# Nanobody mutations against an archaeal TFIIB-type domain-containing protein

Target, a TFIIB-type domain-containing protein from Archaea: MGLSLPQLSCPECKGTLKYDPKSKSYICLNCGLMFSREELDDIKQRAFKLEEDERAKRHKEYLKWWFSKK

Starting nanobody (VHH), numbered sequentially along the chain: EVQLVESGGGLVQAGGSLRLSCAASGFTVSDYNMGWYRQAPGKQRVVVASIFSIGIIAYPDSVKGRFTISRDNAKNTVYLQMNSLKPEDTAVYYCAKSKGGYYGYIHWGQGTQVTVSS

A model of the two together, with the target as the first chain:
Amino acid sequence: MGLSLPQLSCPECKGTLKYDPKSKSYICLNCGLMFSREELDDIKQRAFKLEEDERAKRHKEYLKWWFSKK
Amino acid sequence: EVQLVESGGGLVQAGGSLRLSCAASGFTVSDYNMGWYRQAPGKQRVVVASIFSIGIIAYPDSVKGRFTISRDNAKNTVYLQMNSLKPEDTAVYYCAKSKGGYYGYIHWGQGTQVTVSS
């Protein structure tokens, strides 16, 4: 838990998240949505996995194209 | 043709309740981040509830404990249950579809008016 992601930004609006110790929540300074750290990690981990799968798919398609040329 | 059709708005006394519905077509609601936004006259459109595709739900402090977002995948519909309504909740409420805040864009419905009288 608590995976280190490149940057914590709001998954709704990309705004800056600020930790509020009173509520133990990250609060988006732009849109006001509140998240726990665990929720942010889960949302970002899913998004990261989807991006990795797309990058792998594009690389595979590039190699297929390359080898079909020569 | 992505379509989002909001309904359930109306006039209600302060302290009352309303349930908004967002019937979606052209996509499956559970595959996307869905949300409810509102816009009061002269103000910017702001989020009041989000449900992420993985099922995580988030609210701003102004409505937390009073509003509940949910989805019914069998009906392809998203709901907003609004309780303990206040005059400051008066706005046009919009249903929204997004792939994610970073890499998708938002589709909007036509909106439904909610008016809370004192």

All structures and effects on binding here are computed predictions, and none is measured.

## CDR3 and the hydrophobic face of CDR2

Round 1. Predicted binding to the target after S98R: sharply reduced. Binder S98, in CDR3, has no stable contact with the target, and the arginine variant cannot be placed reliably. A long, charged side chain may be hard to accommodate in this version of the loop. The starting sequence remains the working design.

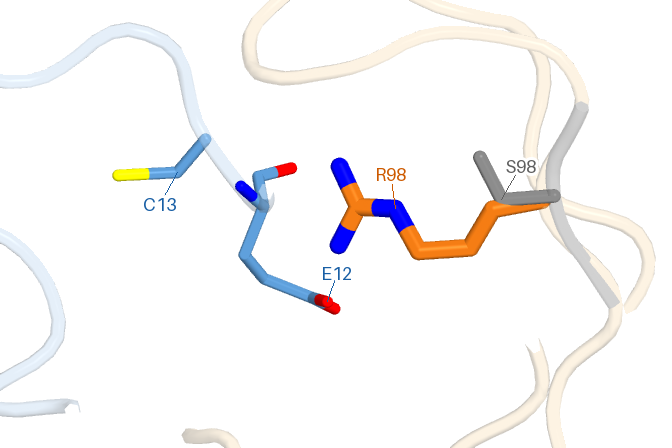
S98R near target E12 and C13, with the old side chain gray, the new one orange and target residues blue. Only one of the repeated predictions is pictured each time, with dashes for its possible hydrogen bonds; the text goes by what most predictions agree on, which may be fewer bonds.

Round 2. Assuming the binder acquires Y59T+G101H+Y105D, the complex is predicted to be less stable. Beforehand, binder Y59 in CDR2 shares a backbone hydrogen bond with target M34. In CDR3, G101 grazes target P11 and K14, and binder Y105 has no lasting contact. The variant's position is uncertain, and no single mutation can be blamed.

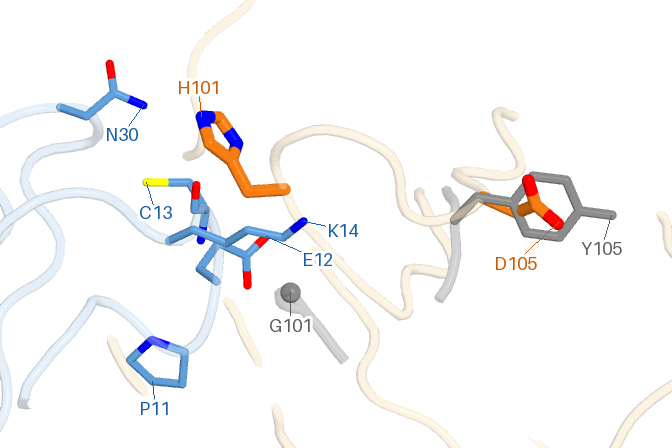
G101H and Y105D with target P11, E12, C13, K14 and N30.

Round 3. The modelled interaction of the I54T+I56L+G101A variant loses strength against the working design. Both binder isoleucines lie along a target helix, I54 against D42, I43 and R46, and I56 against E39 and I43. Threonine offers less nonpolar surface and leucine branches differently, so the fit may loosen, though there is no dependable structure and G101A could also contribute.

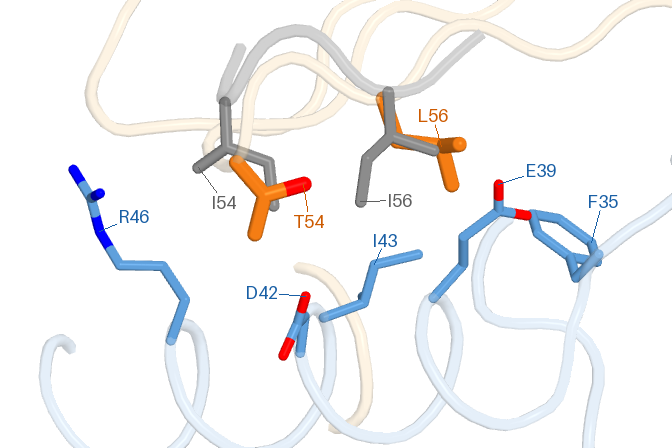
I54T and I56L with target F35, E39, D42, I43 and R46.

Round 4. Y59T alone greatly weakens predicted binding and leaves the binder's placement unresolved. The hydrogen bond to target M34 uses backbone atoms that threonine also has, so the contacts do not explain the loss.

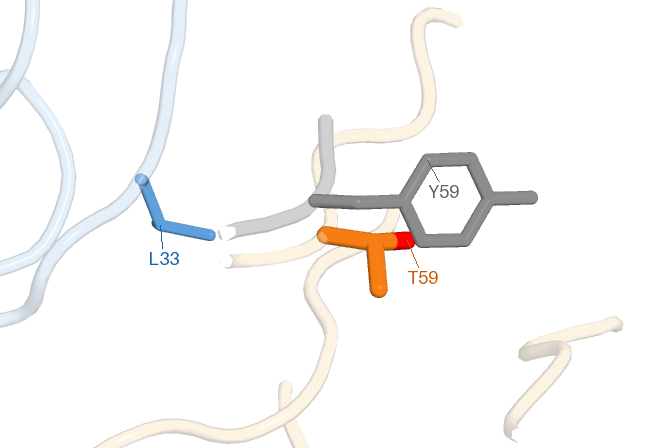
Y59T beside target L33.

Round 5. Expected binding after F52R+I54M: much reduced. Binder F52 rests on a nonpolar patch formed by target P11, F35 and I43. Burying a charged arginine there is plausibly costly, but methionine also replaces a helix-packing residue, and no clear bound arrangement emerges.

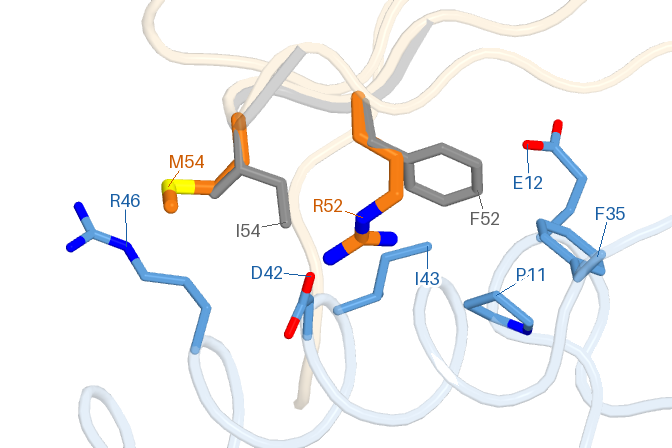
F52R and I54M with target P11, F35, D42, I43 and R46.

Round 6. With F52I+I57R+Y102E, the complex is predicted to be far less stable. Binder I57 only brushes target E39, whereas binder Y102 packs against and hydrogen bonds to target K14 and K44. Losing that ring together with the ring of binder F52 probably removes useful packing, although the variant's own contacts cannot be trusted.

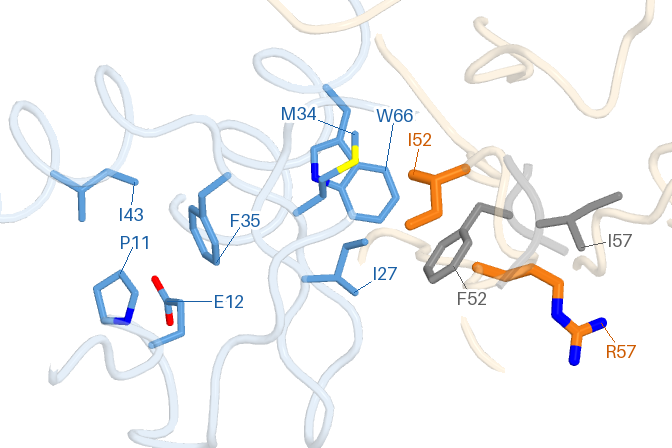
F52I and I57R with target residues including P11, M34, F35 and I43.

Round 7. The I57T+A58N variant loses much of the working design's computed strength and has no well-defined position. The methyl group of binder A58 sits against target L33 and F35. A larger, polar asparagine seems a poor match for these hydrophobic strand residues, but its effect is not separated from that of I57T.

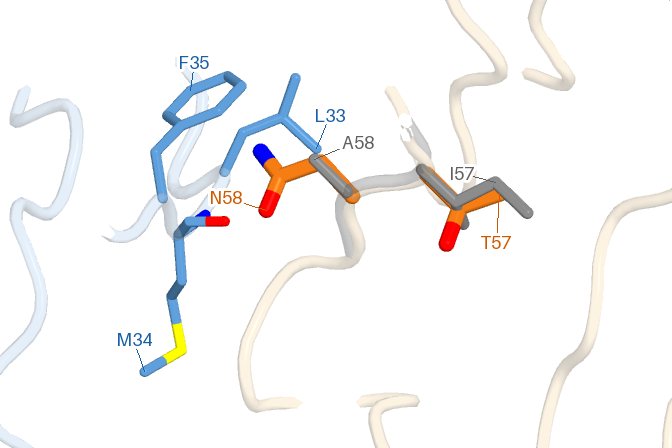
A58N and I57T with target L33, M34 and F35.

## The binder loops around target E12 and the helix

Round 8. G100A improves predicted binding and enters the working design. Binder G100 has no persistent contact, while alanine lightly touches target L50. So small a contact may not be the whole reason: alanine also restricts the backbone more than glycine does, which could settle CDR3 into a useful shape.

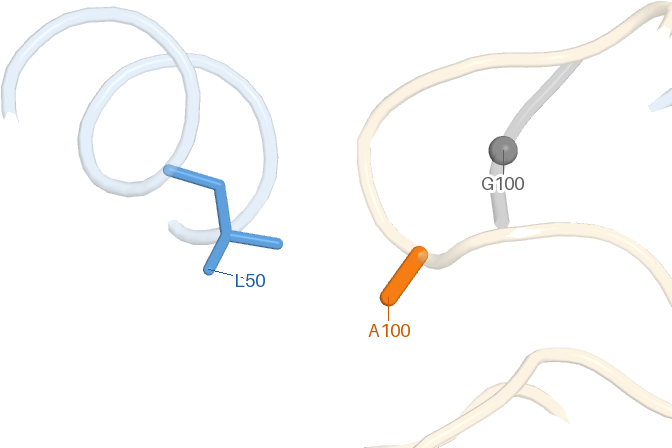
G100A beside target L50.

Round 9. Predicted binding after Y103N: strongly reduced. In the working design, binder Y103 lies across target E12, C13 and K14 and hydrogen bonds to K14. Asparagine can form hydrogen bonds but lacks the broad ring, suggesting that coverage of this target loop matters. The variant yields no reliable complex.

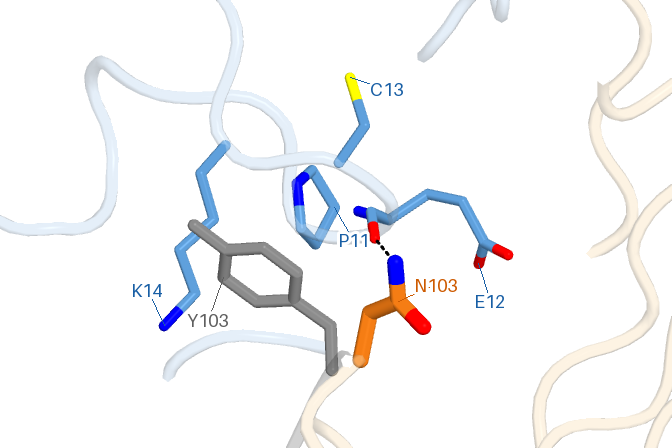
Y103N with target P11, E12, C13 and K14.

Round 10. Assuming the binder acquires S53E+G101H, the complex is expected to be more stable. Binder S53 only grazes target R46, whereas glutamate forms a salt bridge with it. Binder G101 now skims target A47 and L50, and histidine supplies a ring that packs against L50. Either the charge pairing or the added surface could account for the gain, and both mutations join G100A in the working design.

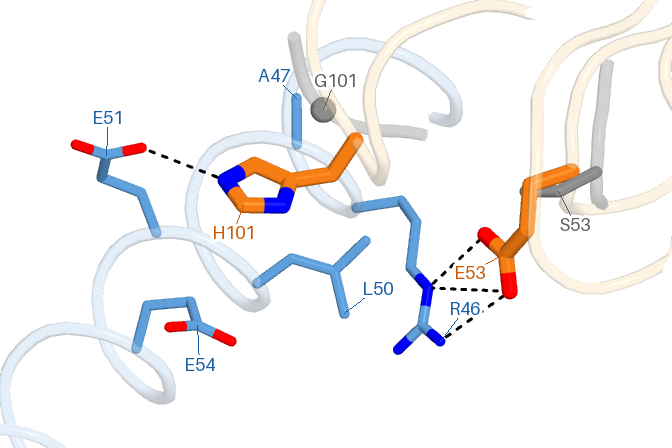
G101H and S53E with target R46, A47, L50, E51 and E54.

Round 11. The modelled interaction of the S98R variant loses strength against the updated working design. Where serine has no regular partner, arginine packs against target E12, forms a salt bridge with it and hydrogen bonds to its backbone. Binder A100 also settles onto target L50. These added contacts do not explain the loss, and they show that a salt bridge alone guarantees nothing.

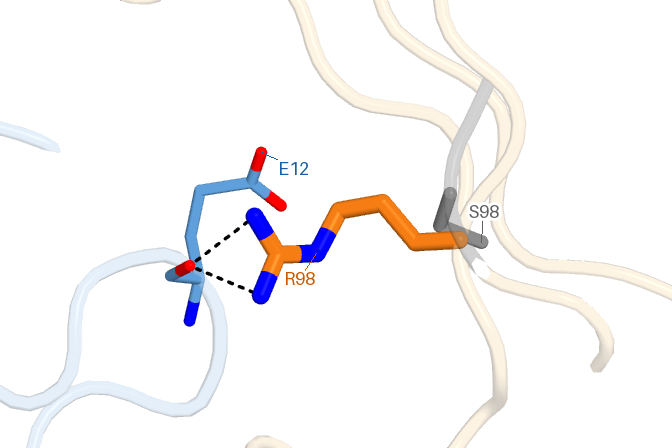
S98R beside target E12.

## CDR2 along the target strand and helix

Round 12. I54K+I56H+A58M greatly weakens predicted binding, and the bound geometry becomes uncertain. The binder trades both helix-packing isoleucines for more polar residues, including a lysine near positively charged target R46. Methionine may also crowd target L33 and F35, where alanine fits. Any of these could be responsible.

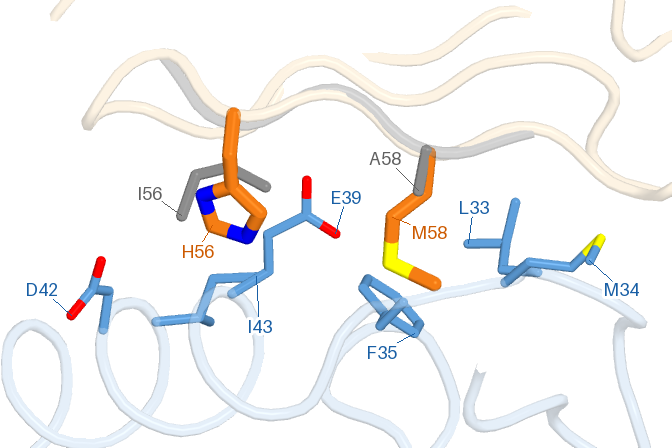
I56H and A58M with target L33, F35, E39, D42 and I43.

Round 13. Computed binding after E53G+Y59V: much reduced, with no credible placement. Glycine cannot keep the salt bridge to target R46. Valine, like threonine in round 4, puts a short, branched side chain in place of binder Y59, which may disturb the segment that pairs with target M34. The two effects cannot be separated here.

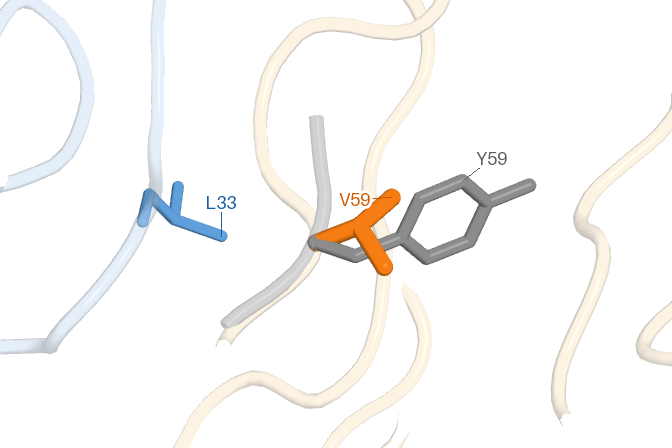
Y59V beside target L33.

Round 14. With E53F+A58F+H101R, the complex is predicted to be far less stable. The binder gives up its charge pair with target R46 and the histidine that rests on target L50, while a bulky ring replaces the methyl facing target L33 and F35. Crowding is plausible, but the structure is too uncertain to show it.

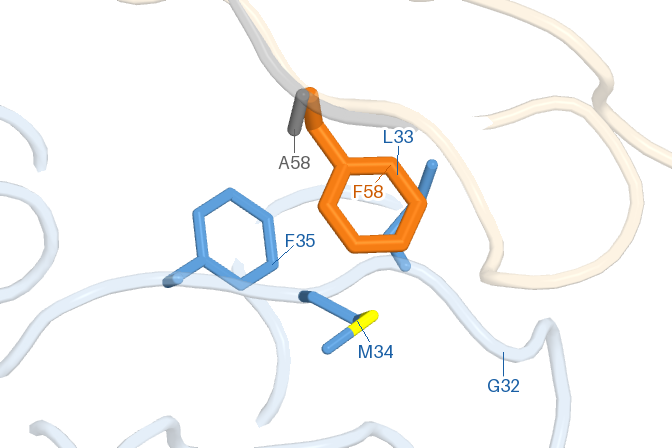
A58F with target G32, L33, M34 and F35.

## CDR3 and the neighbouring CDR2 contacts

Round 15. The S98M+H101G+Y105D variant roughly keeps the predicted strength of the working design and is not carried forward. Binder Y105 by now packs against and hydrogen bonds to target E12. Aspartate loses those contacts, while binder M98 takes up packing on E12. Glycine at 101 gives up the packing on target L50 and only skims A47 and E51. The gain may offset the losses.

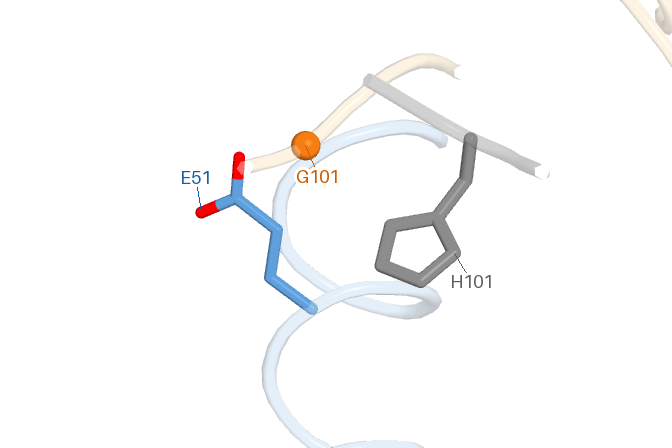
H101G near target E51.

Round 16. F52L+I54T+Y102W severely weakens predicted binding, leaving no clear binding mode. Binder Y102 no longer holds a steady contact in the working design, but F52 and I54 still pack around target I43. Shrinking those two side chains is a likely cost, although the tryptophan cannot be ruled out.

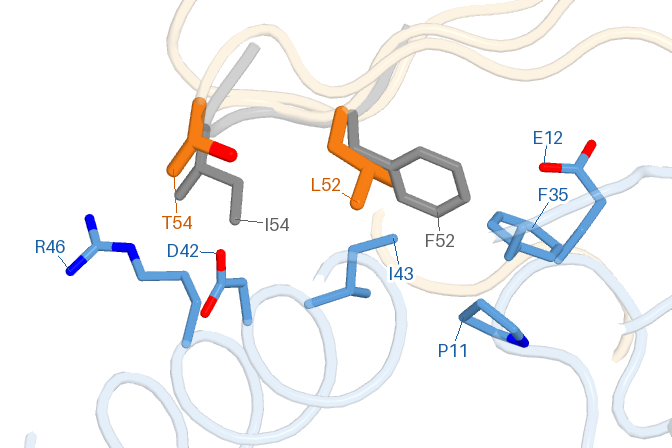
F52L and I54T with target P11, F35, D42, I43 and R46.

Round 17. Expected binding after Y102K: sharply reduced. The tyrosine has no consistent target contact to lose, and the lysine variant cannot be positioned with confidence, so the contacts offer no explanation. An effect on the shape of CDR3 in this sequence is possible.

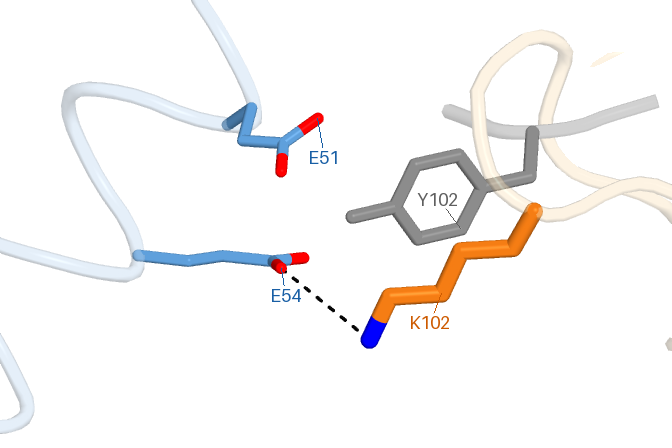
Y102K with target E51 and E54.

Round 18. Assuming the binder acquires S98R+Y102K+Y105D, the complex is predicted to be more stable, and this becomes the working design. Two previously unengaged binder positions now meet acidic target residues. R98 packs against E12, forms a salt bridge with it and hydrogen bonds to the backbone of P11, while K102 forms a salt bridge with E54. Binder H101 also gains packing and a hydrogen bond with target E54, and binder D105 drops the tyrosine's contacts with target E12.

S98R and Y102K each weaken predicted binding when made alone on the same background, so the benefit depends on the combination. One reading is that removing binder Y105 frees target E12 for the arginine and lets CDR3 adjust, though Y105D is never tested alone.

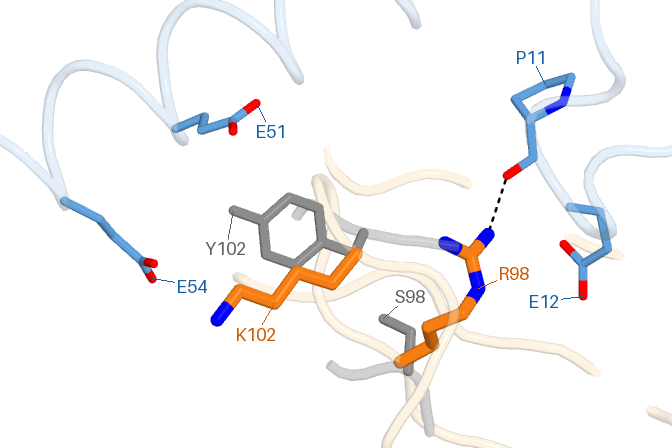
Y102K and S98R with target P11, E12, E51 and E54.

Round 19. The modelled interaction of the R98L+H101L variant loses strength against the working design. Leucine at 98 keeps only a faint contact with target E12, losing the salt bridge and the hydrogen bond to target P11. Binder H101 lies against target A47, L50, E51 and E54 and hydrogen bonds to E54, whereas leucine merely brushes A47. New packing between binder D61 and target M34 apparently does not compensate.

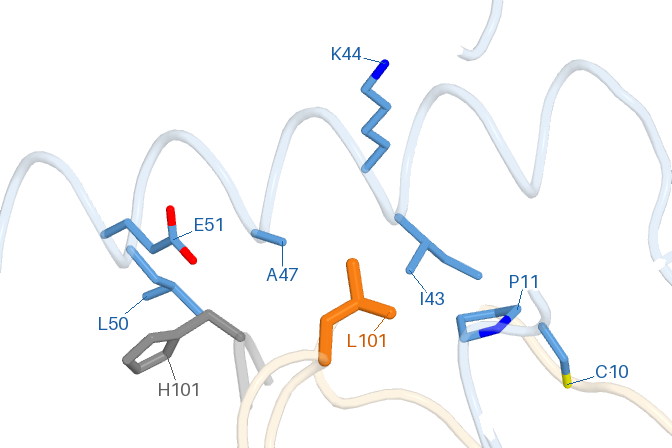
H101L with target residues including I43, K44, A47, L50 and E51.

## The interface as a whole

The best design is that of round 18, carrying S53E+S98R+G100A+G101H+Y102K+Y105D. It is predicted to bind far better than the starting nanobody, with a confidently modelled interface.

Final sequence: EVQLVESGGGLVQAGGSLRLSCAASGFTVSDYNMGWYRQAPGKQRVVVASIFEIGIIAYPDSVKGRFTISRDNAKNTVYLQMNSLKPEDTAVYYCAKRKAHKYGDIHWGQGTQVTVSS

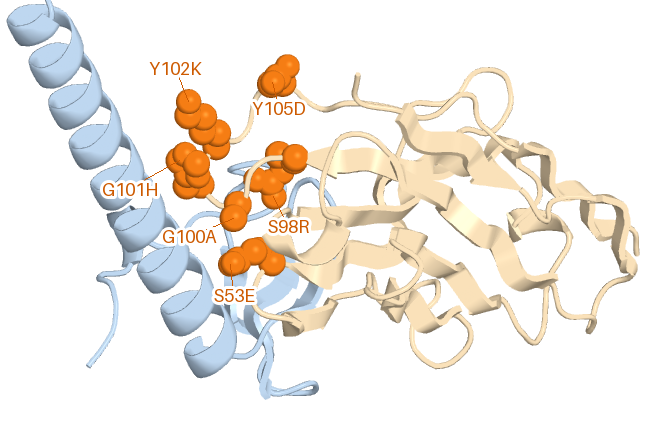
The whole final complex, with the target pale blue, the binder pale orange and side chains that differ from the start as orange spheres.

The predictions favor keeping the hydrophobic face of CDR2: aromatic F52 on target P11, F35 and I43, isoleucines at 54 and 56 along the helix, and small A58 against target L33 and F35. They also favor retaining binder Y59, whose backbone pairs with target M34, and binder Y103, which covers the loop around target E12. Binder Y37 and S50 hydrogen bond to E12, and binder V47 and P60 pack around target C31 to L33, but none of these is varied.

Around this core, the predictions favor complementary charges and closer contact with the helix: glutamate at binder position 53 for target R46, alanine at 100, and histidine at 101 for target L50 and E54. Arginine at 98 and lysine at 102 suit target E12 and E54 when introduced together with Y105D. The predictions argue against adding either positive charge alone, putting leucines at both 98 and 101, or shrinking binder Y59 or Y103. On the evidence of combined mutations only, they also disfavor replacing binder F52, I54 or I56 and enlarging A58.